Designing a minibinder against a DUF1877 family protein

The starting design is a 67-residue minibinder that lays three helices against a largely helical face of a DUF1877 family protein from Gammaproteobacteria. All structures and outcomes here come from computational prediction, and real binding may differ.

Target: MPDVYLLGKPDEIEALAPDDAPDEIALCLNTGPLDREARLPLYALLEGLLIEEAGGLESLVQAIDADGPYLFRVDEKVCDKLARFEDEAVETLLLNWRACAAIEGLQIDQDDLLKFLFELTHLCKIRDQNSDLELYLYHEG

Starting design: QEERWRRSPISVRTLRRLIRLYEKEEEEARRNGPSKPQALYLAYLESIIASLRRLLARAEEREAEER

Computed backbone of the complex, before any changes:
Amino acid sequence: MPDVYLLGKPDEIEALAPDDAPDEIALCLNTGPLDREARLPLYALLEGLLIEEAGGLESLVQAIDADGPYLFRVDEKVCDKLARFEDEAVETLLLNWRACAAIEGLQIDQDDLLKFLFELTHLCKIRDQNSDLELYLYHEG
Amino acid sequence: QEERWRRSPISVRTLRRLIRLYEKEEEEARRNGPSKPQALYLAYLESIIASLRRLLARAEEREAEER
């Protein structure tokens, strides 16, 4: 199952039960094939880190059940940088991210990757405009 | 090596297609009736569309200048 970004209120998201539908309480962005191994290089680019230093940029909040789902919090600085991206800068970010080995291995259509970056950056812009919302990563396991 | 970015990845055609896709999503969201996150979702789609329209205007200017 693909991972899903969730934008919503912490008390609602962190109270999710295994059978709950996150899309009733959160804005959801399905990541498709862009798993943790694809997402961490993006965060590393944003933060000027080596990829091996980026693991904590999605930090575990809880296991909703013993074998999942798992809920991660997306690092605040990552969210802030994505929210502040100017339109032209998204094109450069796409070029740099696409060049990462993990992304090259997925062979994703460039238009789909561009679409995802607009969706993610604008999800973070909405977060920035709404102080009661936080960004999570939902992993079913 | 020549920068591929200037020549191919964000064409006017791609930008127009994405805008139409999100406008269709927005129309469907309005039709589905109220839900707890609906207002937030509409704001999100409008934010994406506004950004794409700014990029489209720049792409159209560049194509006109290169003729």

The binder's second helix follows target D111, K115 and E119. Its third runs from target L27 across H122 and F118 to the acidic pair D87 and E88, while the first helix and following loop reach E91, L94 and L114. Every change is made to the binder, and each variant is built on and compared with the baseline, the best design so far.

Together, I10L, S47N and S51Y are predicted to hinder binding severely. No reliable complex emerges. Both serines hydrogen-bond to target H122 in the baseline, so larger replacements may crowd it, though the loop change at position 10 could also contribute.

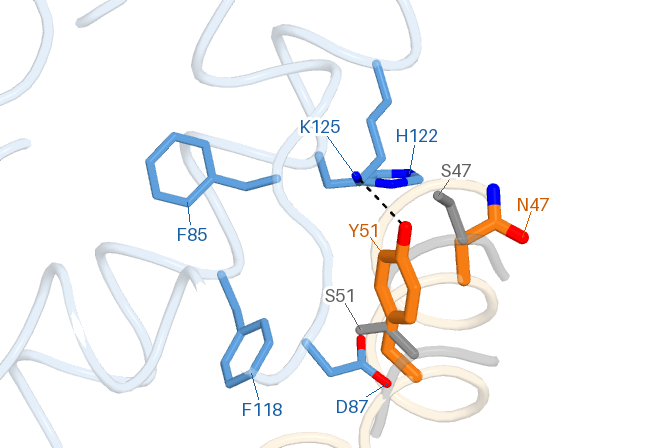
S51Y and S47N near target D87, F118 and H122, with old side chains gray, new ones orange and target residues blue. In every panel, a dashed line is a polar contact in that particular model; a bond that most other predictions lack is treated as absent in the text.

If R17S, P37A and I48V are made, binding is expected to be much poorer. The binder's placement is again uncertain. Serine cannot reproduce R17's salt bridge to target D111, and valine offers less surface than I48 presents to target E119 and H122.

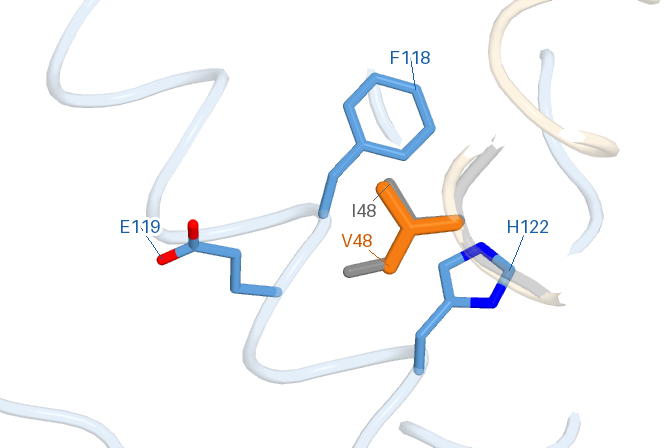
I48V beside target F118, E119 and H122.

The P9L, R17K and Y22F variant is predicted to bind better. In the first helix, L9 gains a backbone hydrogen bond to target E91 and rests against L95, where proline made no lasting contact. K17 preserves the bridge to target D111, and F22 still covers K115 and E119, suggesting that the tyrosine's hydrogen bond is dispensable. All three changes enter the baseline.

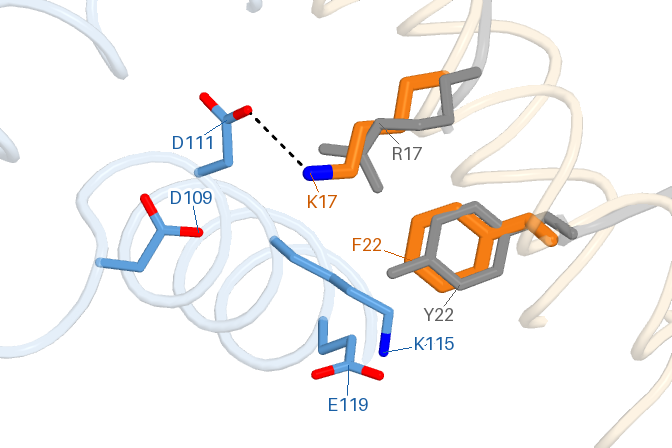
Y22F and R17K with target D111, K115 and E119.

Predicted affinity after T14N, Y44N and L55Q stands far below the baseline's. No dependable pose is found. Asparagine may be too short to replace Y44, which spans target L27, H122 and L123 and hydrogen-bonds to the E119 backbone. Glutamine also puts a polar group where L55 meets target F118.

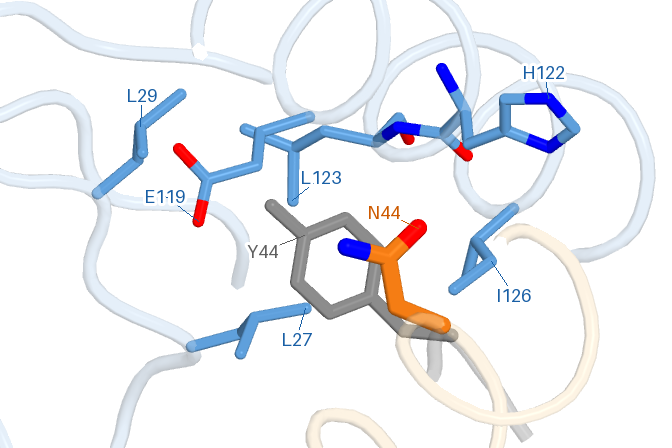
Y44N among target L27, E119, H122, L123 and I126.

The sequence containing I10G, K17E and A43M is expected to bind more loosely. Glycine gives up the loop's contact with target E91 and L114, and E17 replaces a salt bridge with likely repulsion from target D111. M43 only grazes the surface.

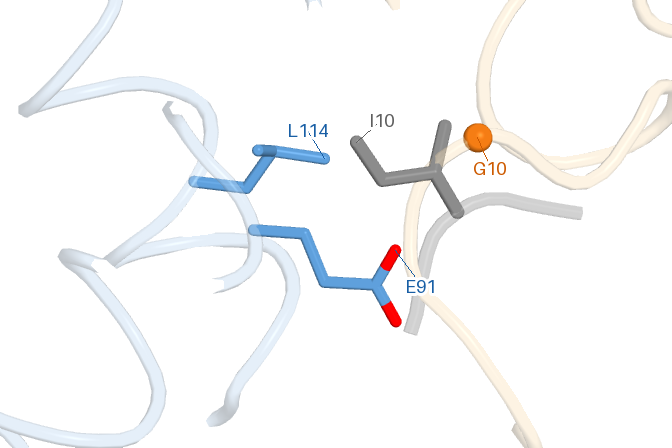
I10G opposite target E91 and L114.

Combining L9V, L18T and I48Q is predicted to hinder binding greatly. The complex cannot be placed reliably. L18 lies against target L114 and K115, and I48 against E119 and H122, so polar replacements plausibly weaken a nonpolar contact on each of the long helices.

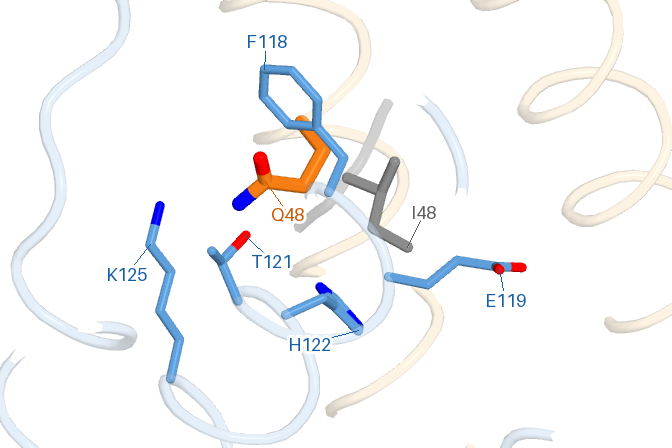
I48Q near target F118, E119 and H122.

With L18I, L40H and I48P, binding is expected to be far poorer. The binder shifts: I18 trades target L114 for D111, and H40 loses leucine's hold on L27, I126 and L133. Proline may distort the third helix, where Y44 loses its backbone hydrogen bond to the target.

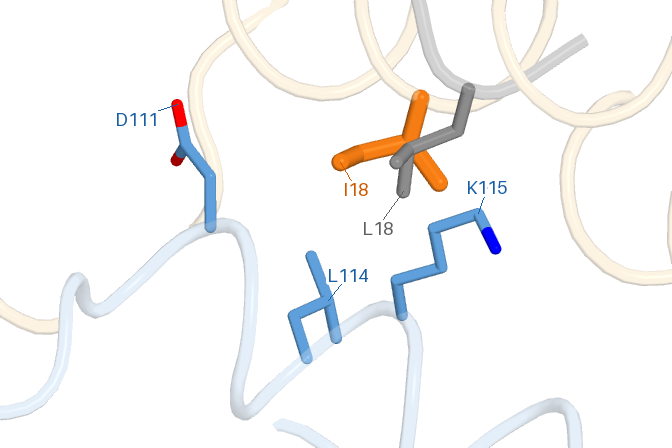
L18I beside target D111, L114 and K115.

The K36A, S51L and L52V variant is predicted to bind much worse. L51 touches target F118 and H122 but cannot hydrogen-bond to D87 as serine does, and V52 falls away from F118. Position 36 has no persistent contact either way, which points toward the middle of the third helix.

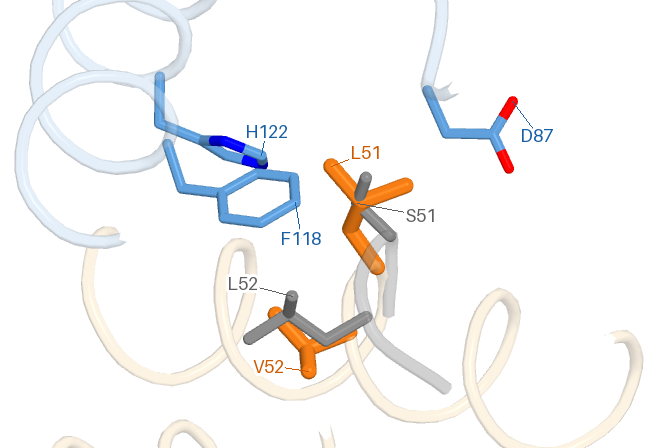
S51L and L52V with target D87, F118 and H122.

Computed affinity after I10E, L18Y and F22R falls far below the baseline's. E10 and Y18 only skim the target, losing the close nonpolar fit against L114. R22 forms a salt bridge with target E119 but also approaches the positive K115, which may offset that gain.

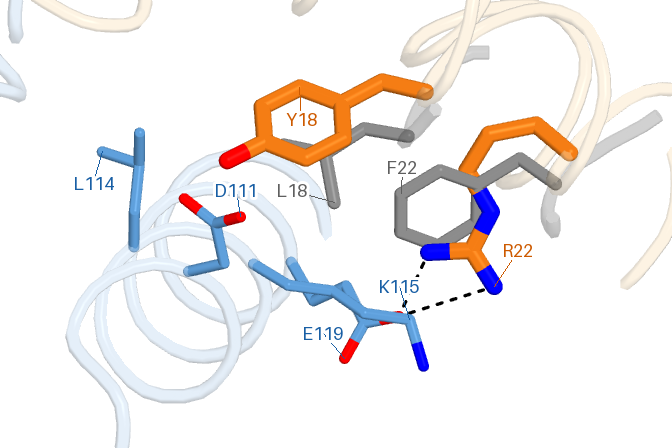
F22R and L18Y near target D111, L114, K115 and E119.

A sequence carrying L21I, S51K and R58Y is expected to bind much more loosely. I21 keeps its contact with target K115. K51 pairs with target D87, but binder R54 loses its own bridge there, perhaps through competition. Y58 forfeits arginine's salt bridge to target E88.

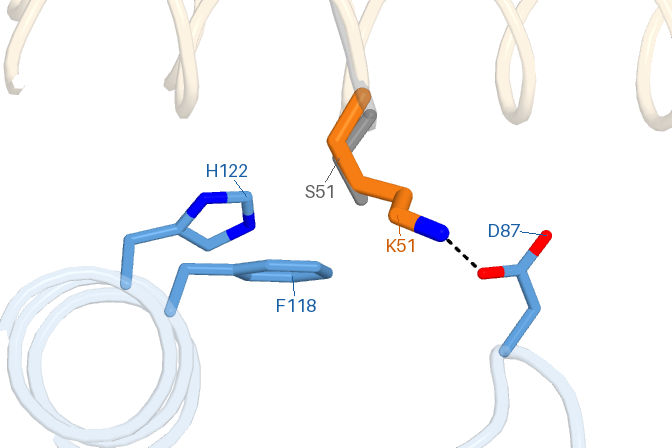
S51K among target D87, F118 and H122.

For this binder, F22K, K36R and S47D are predicted to hinder binding. K22 and R36 gain salt bridges to target E119 and E12, respectively, but R36 also nears the positive target K9. D47 loses the hydrogen bond to target H122, and binder L21 leaves K115. The added charge pairs apparently do not compensate.

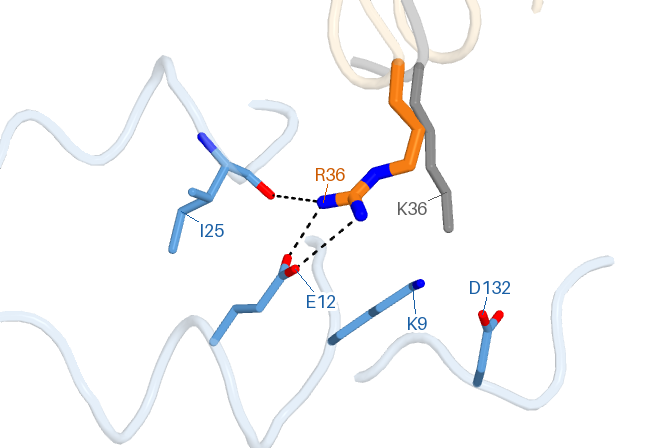
K36R with target K9, E12, I25 and D132.

If K17L, I48V and R54K are made, binding is expected to be poorer. The salt bridges to target D111 and D87 both disappear, and the shorter V48 retains H122 but no longer reaches E119. The cost cannot be assigned to any one loss.

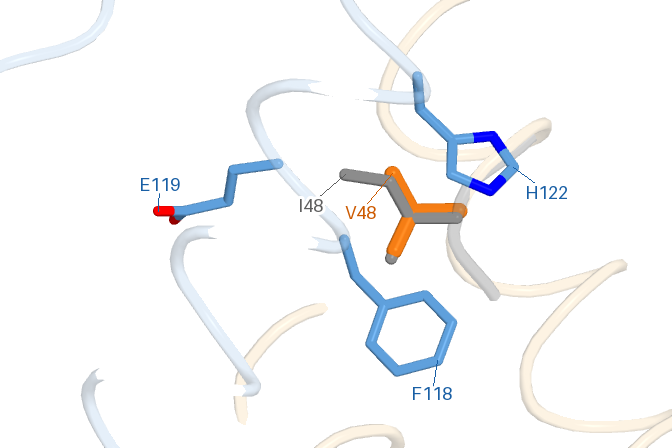
I48V next to target F118, E119 and H122.

The R54W, L55K and R58K variant is predicted to bind far worse. K55 finds target E91, but brings a charged side chain alongside F118. Neither W54 nor K58 maintains the arginine bridges to target D87 and E88, leaving this acidic patch less well matched.

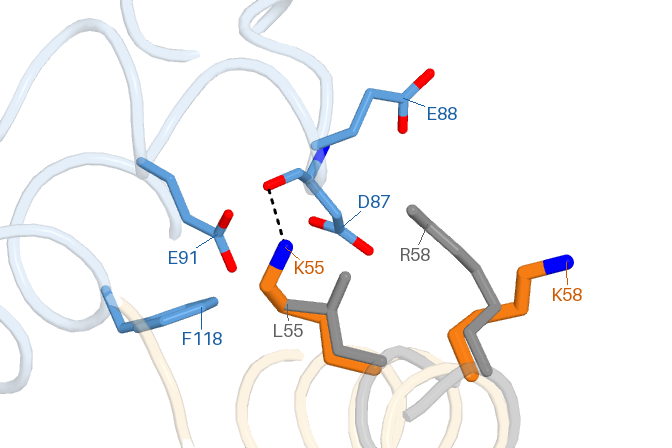
L55K and R58K near target D87, E88, E91 and F118.

Modelled affinity after I10H, K36E and I48Q lies far below the baseline's. There is no trustworthy pose to inspect. As in the earlier I48Q variant, a nonpolar contact with target H122 is at stake, and histidine may fit poorly against L114.

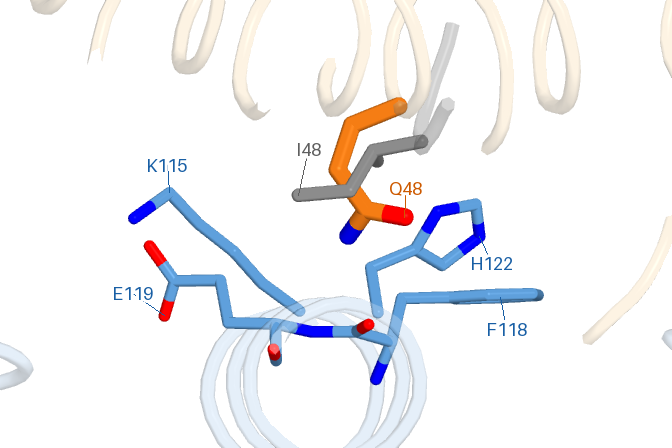
I48Q with target K115, F118, E119 and H122.

The sequence with Y44H, S47F and L55F is expected to bind far more loosely. H44 and F55 keep their predecessors' partners, so their contacts do not explain the drop. F47 is more suspect, since it exchanges the hydrogen bond to target H122 for contact with I126. Binder R54 also loses its bridge to target D87.

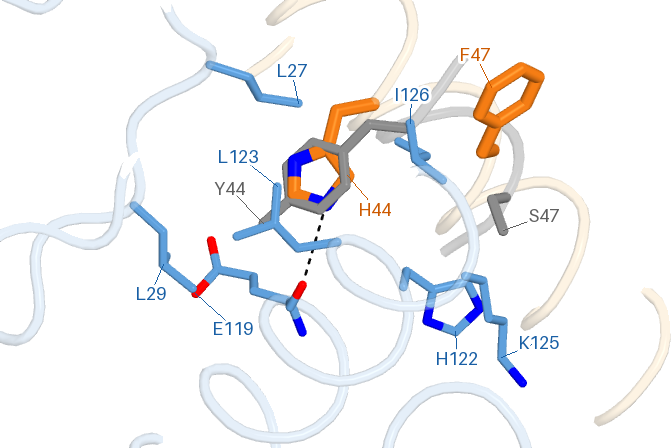
Y44H and S47F around target L27, E119, H122 and I126.

Together, I10V, L15Y and Y44Q are predicted to help binding. V10 keeps target E91 and L114, while Y15 adds a hydrogen bond to E91 from a previously unengaged position on the second helix. Q44 retains target L27, H122, L123 and the E119 backbone bond, so an aromatic ring seems unnecessary here. Binder I48 now reaches target F118. The credit cannot be divided, and all three changes join the baseline.

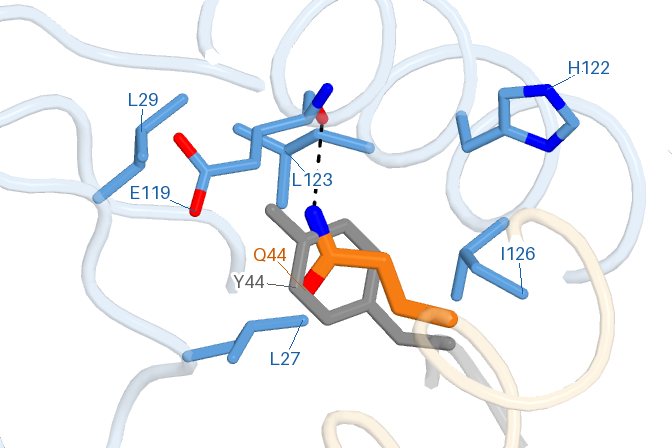
Y44Q among target L27, E119, H122 and L123.

With L21E, R54K and A64L, binding is expected to be comparable. E21 replaces nonpolar contact with target K115 by a salt bridge, while K54 loses the bridge to D87 and L64 stays clear of the target. The effects may be small or may cancel, and the baseline is kept.

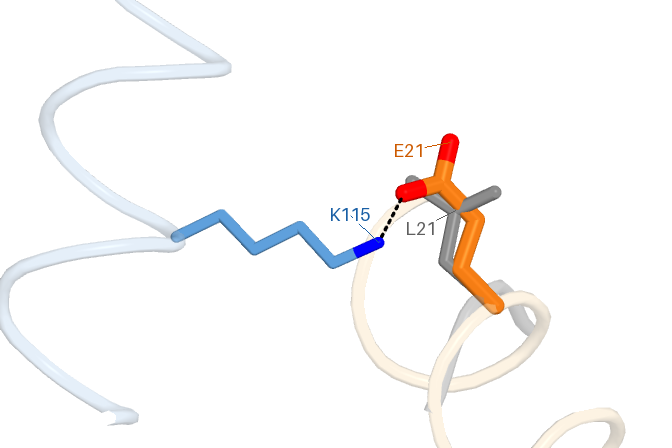
L21E beside target K115.

The Y41L, S51T and E61A variant is predicted to bind about equally well. L41 still meets target L27, and position 61 remains outside the interface. T51 touches target D87 and H122 without serine's hydrogen bond, suggesting that small size matters more here than that bond. The baseline stands.

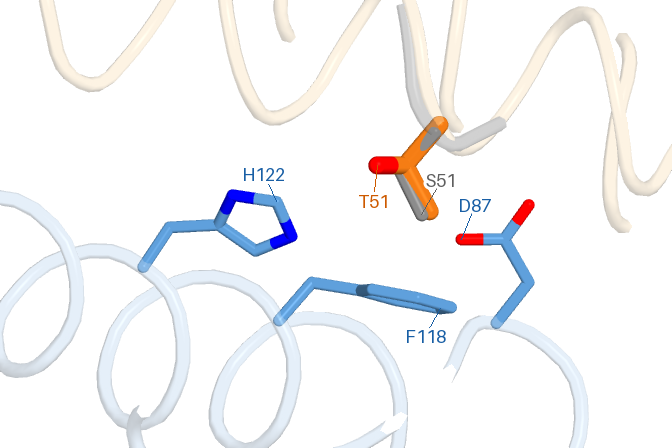
S51T with target D87, F118 and H122.

Predicted affinity after Y41L, L52V and R54K is level with the baseline's. L41 holds target L27, V52 this time keeps F118, and K54 bridges both D87 and E88. This tolerance of valine casts more suspicion on S51L in the earlier L52V variant, although the baseline has since changed. None of these changes is retained.

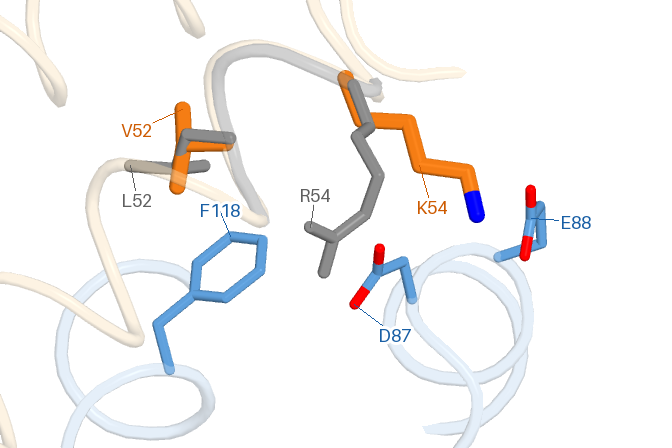
R54K and L52V near target D87, E88 and F118.

The best design overall carries P9L, I10V, L15Y, R17K, Y22F and Y44Q. It is predicted to bind far better than the starting design, with a confidently modelled interface.

Final design: QEERWRRSLVSVRTYRKLIRLFEKEEEEARRNGPSKPQALYLAQLESIIASLRRLLARAEEREAEER

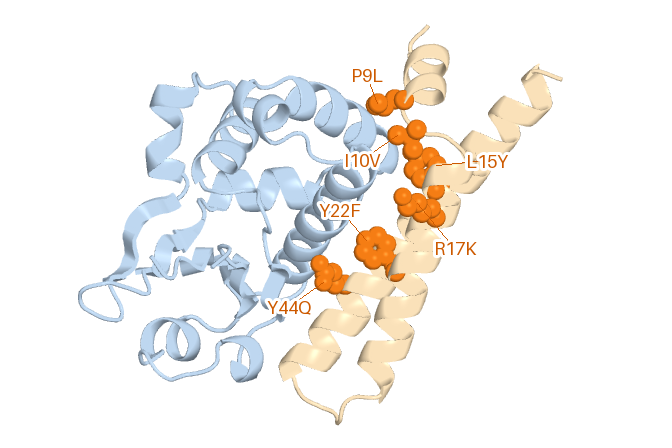
The final complex, with the target pale blue, the binder pale orange and side chains that differ from the start as orange spheres.

The predictions favor a nonpolar core against this target, with the caution that every change was tested alongside others. Binder L18, I48 and L55 cover target L114, F118 and H122, and every variant replacing one of them fares worse. Around them, the favored choices are leucine at 9, valine or isoleucine at 10, an uncharged aromatic at 22, and leucine at 40 against target L27 and L133. Glutamine or tyrosine at 44 reaches the target E119 backbone, and tyrosine at 15 can hydrogen-bond to E91.

Near target H122, the predictions favor small side chains: serine at binder position 47, and serine or threonine at 51. The target's acidic edges suit a positive residue at 17 for D111, arginine or lysine at 54 for D87, and arginine at 58 for E88. Positions 21, 41 and 52 allow some latitude. The things to avoid are bulk at 47 and 51, polar residues or proline in the core, a negative charge facing target D111, and new salt bridges gained at the expense of a close fit.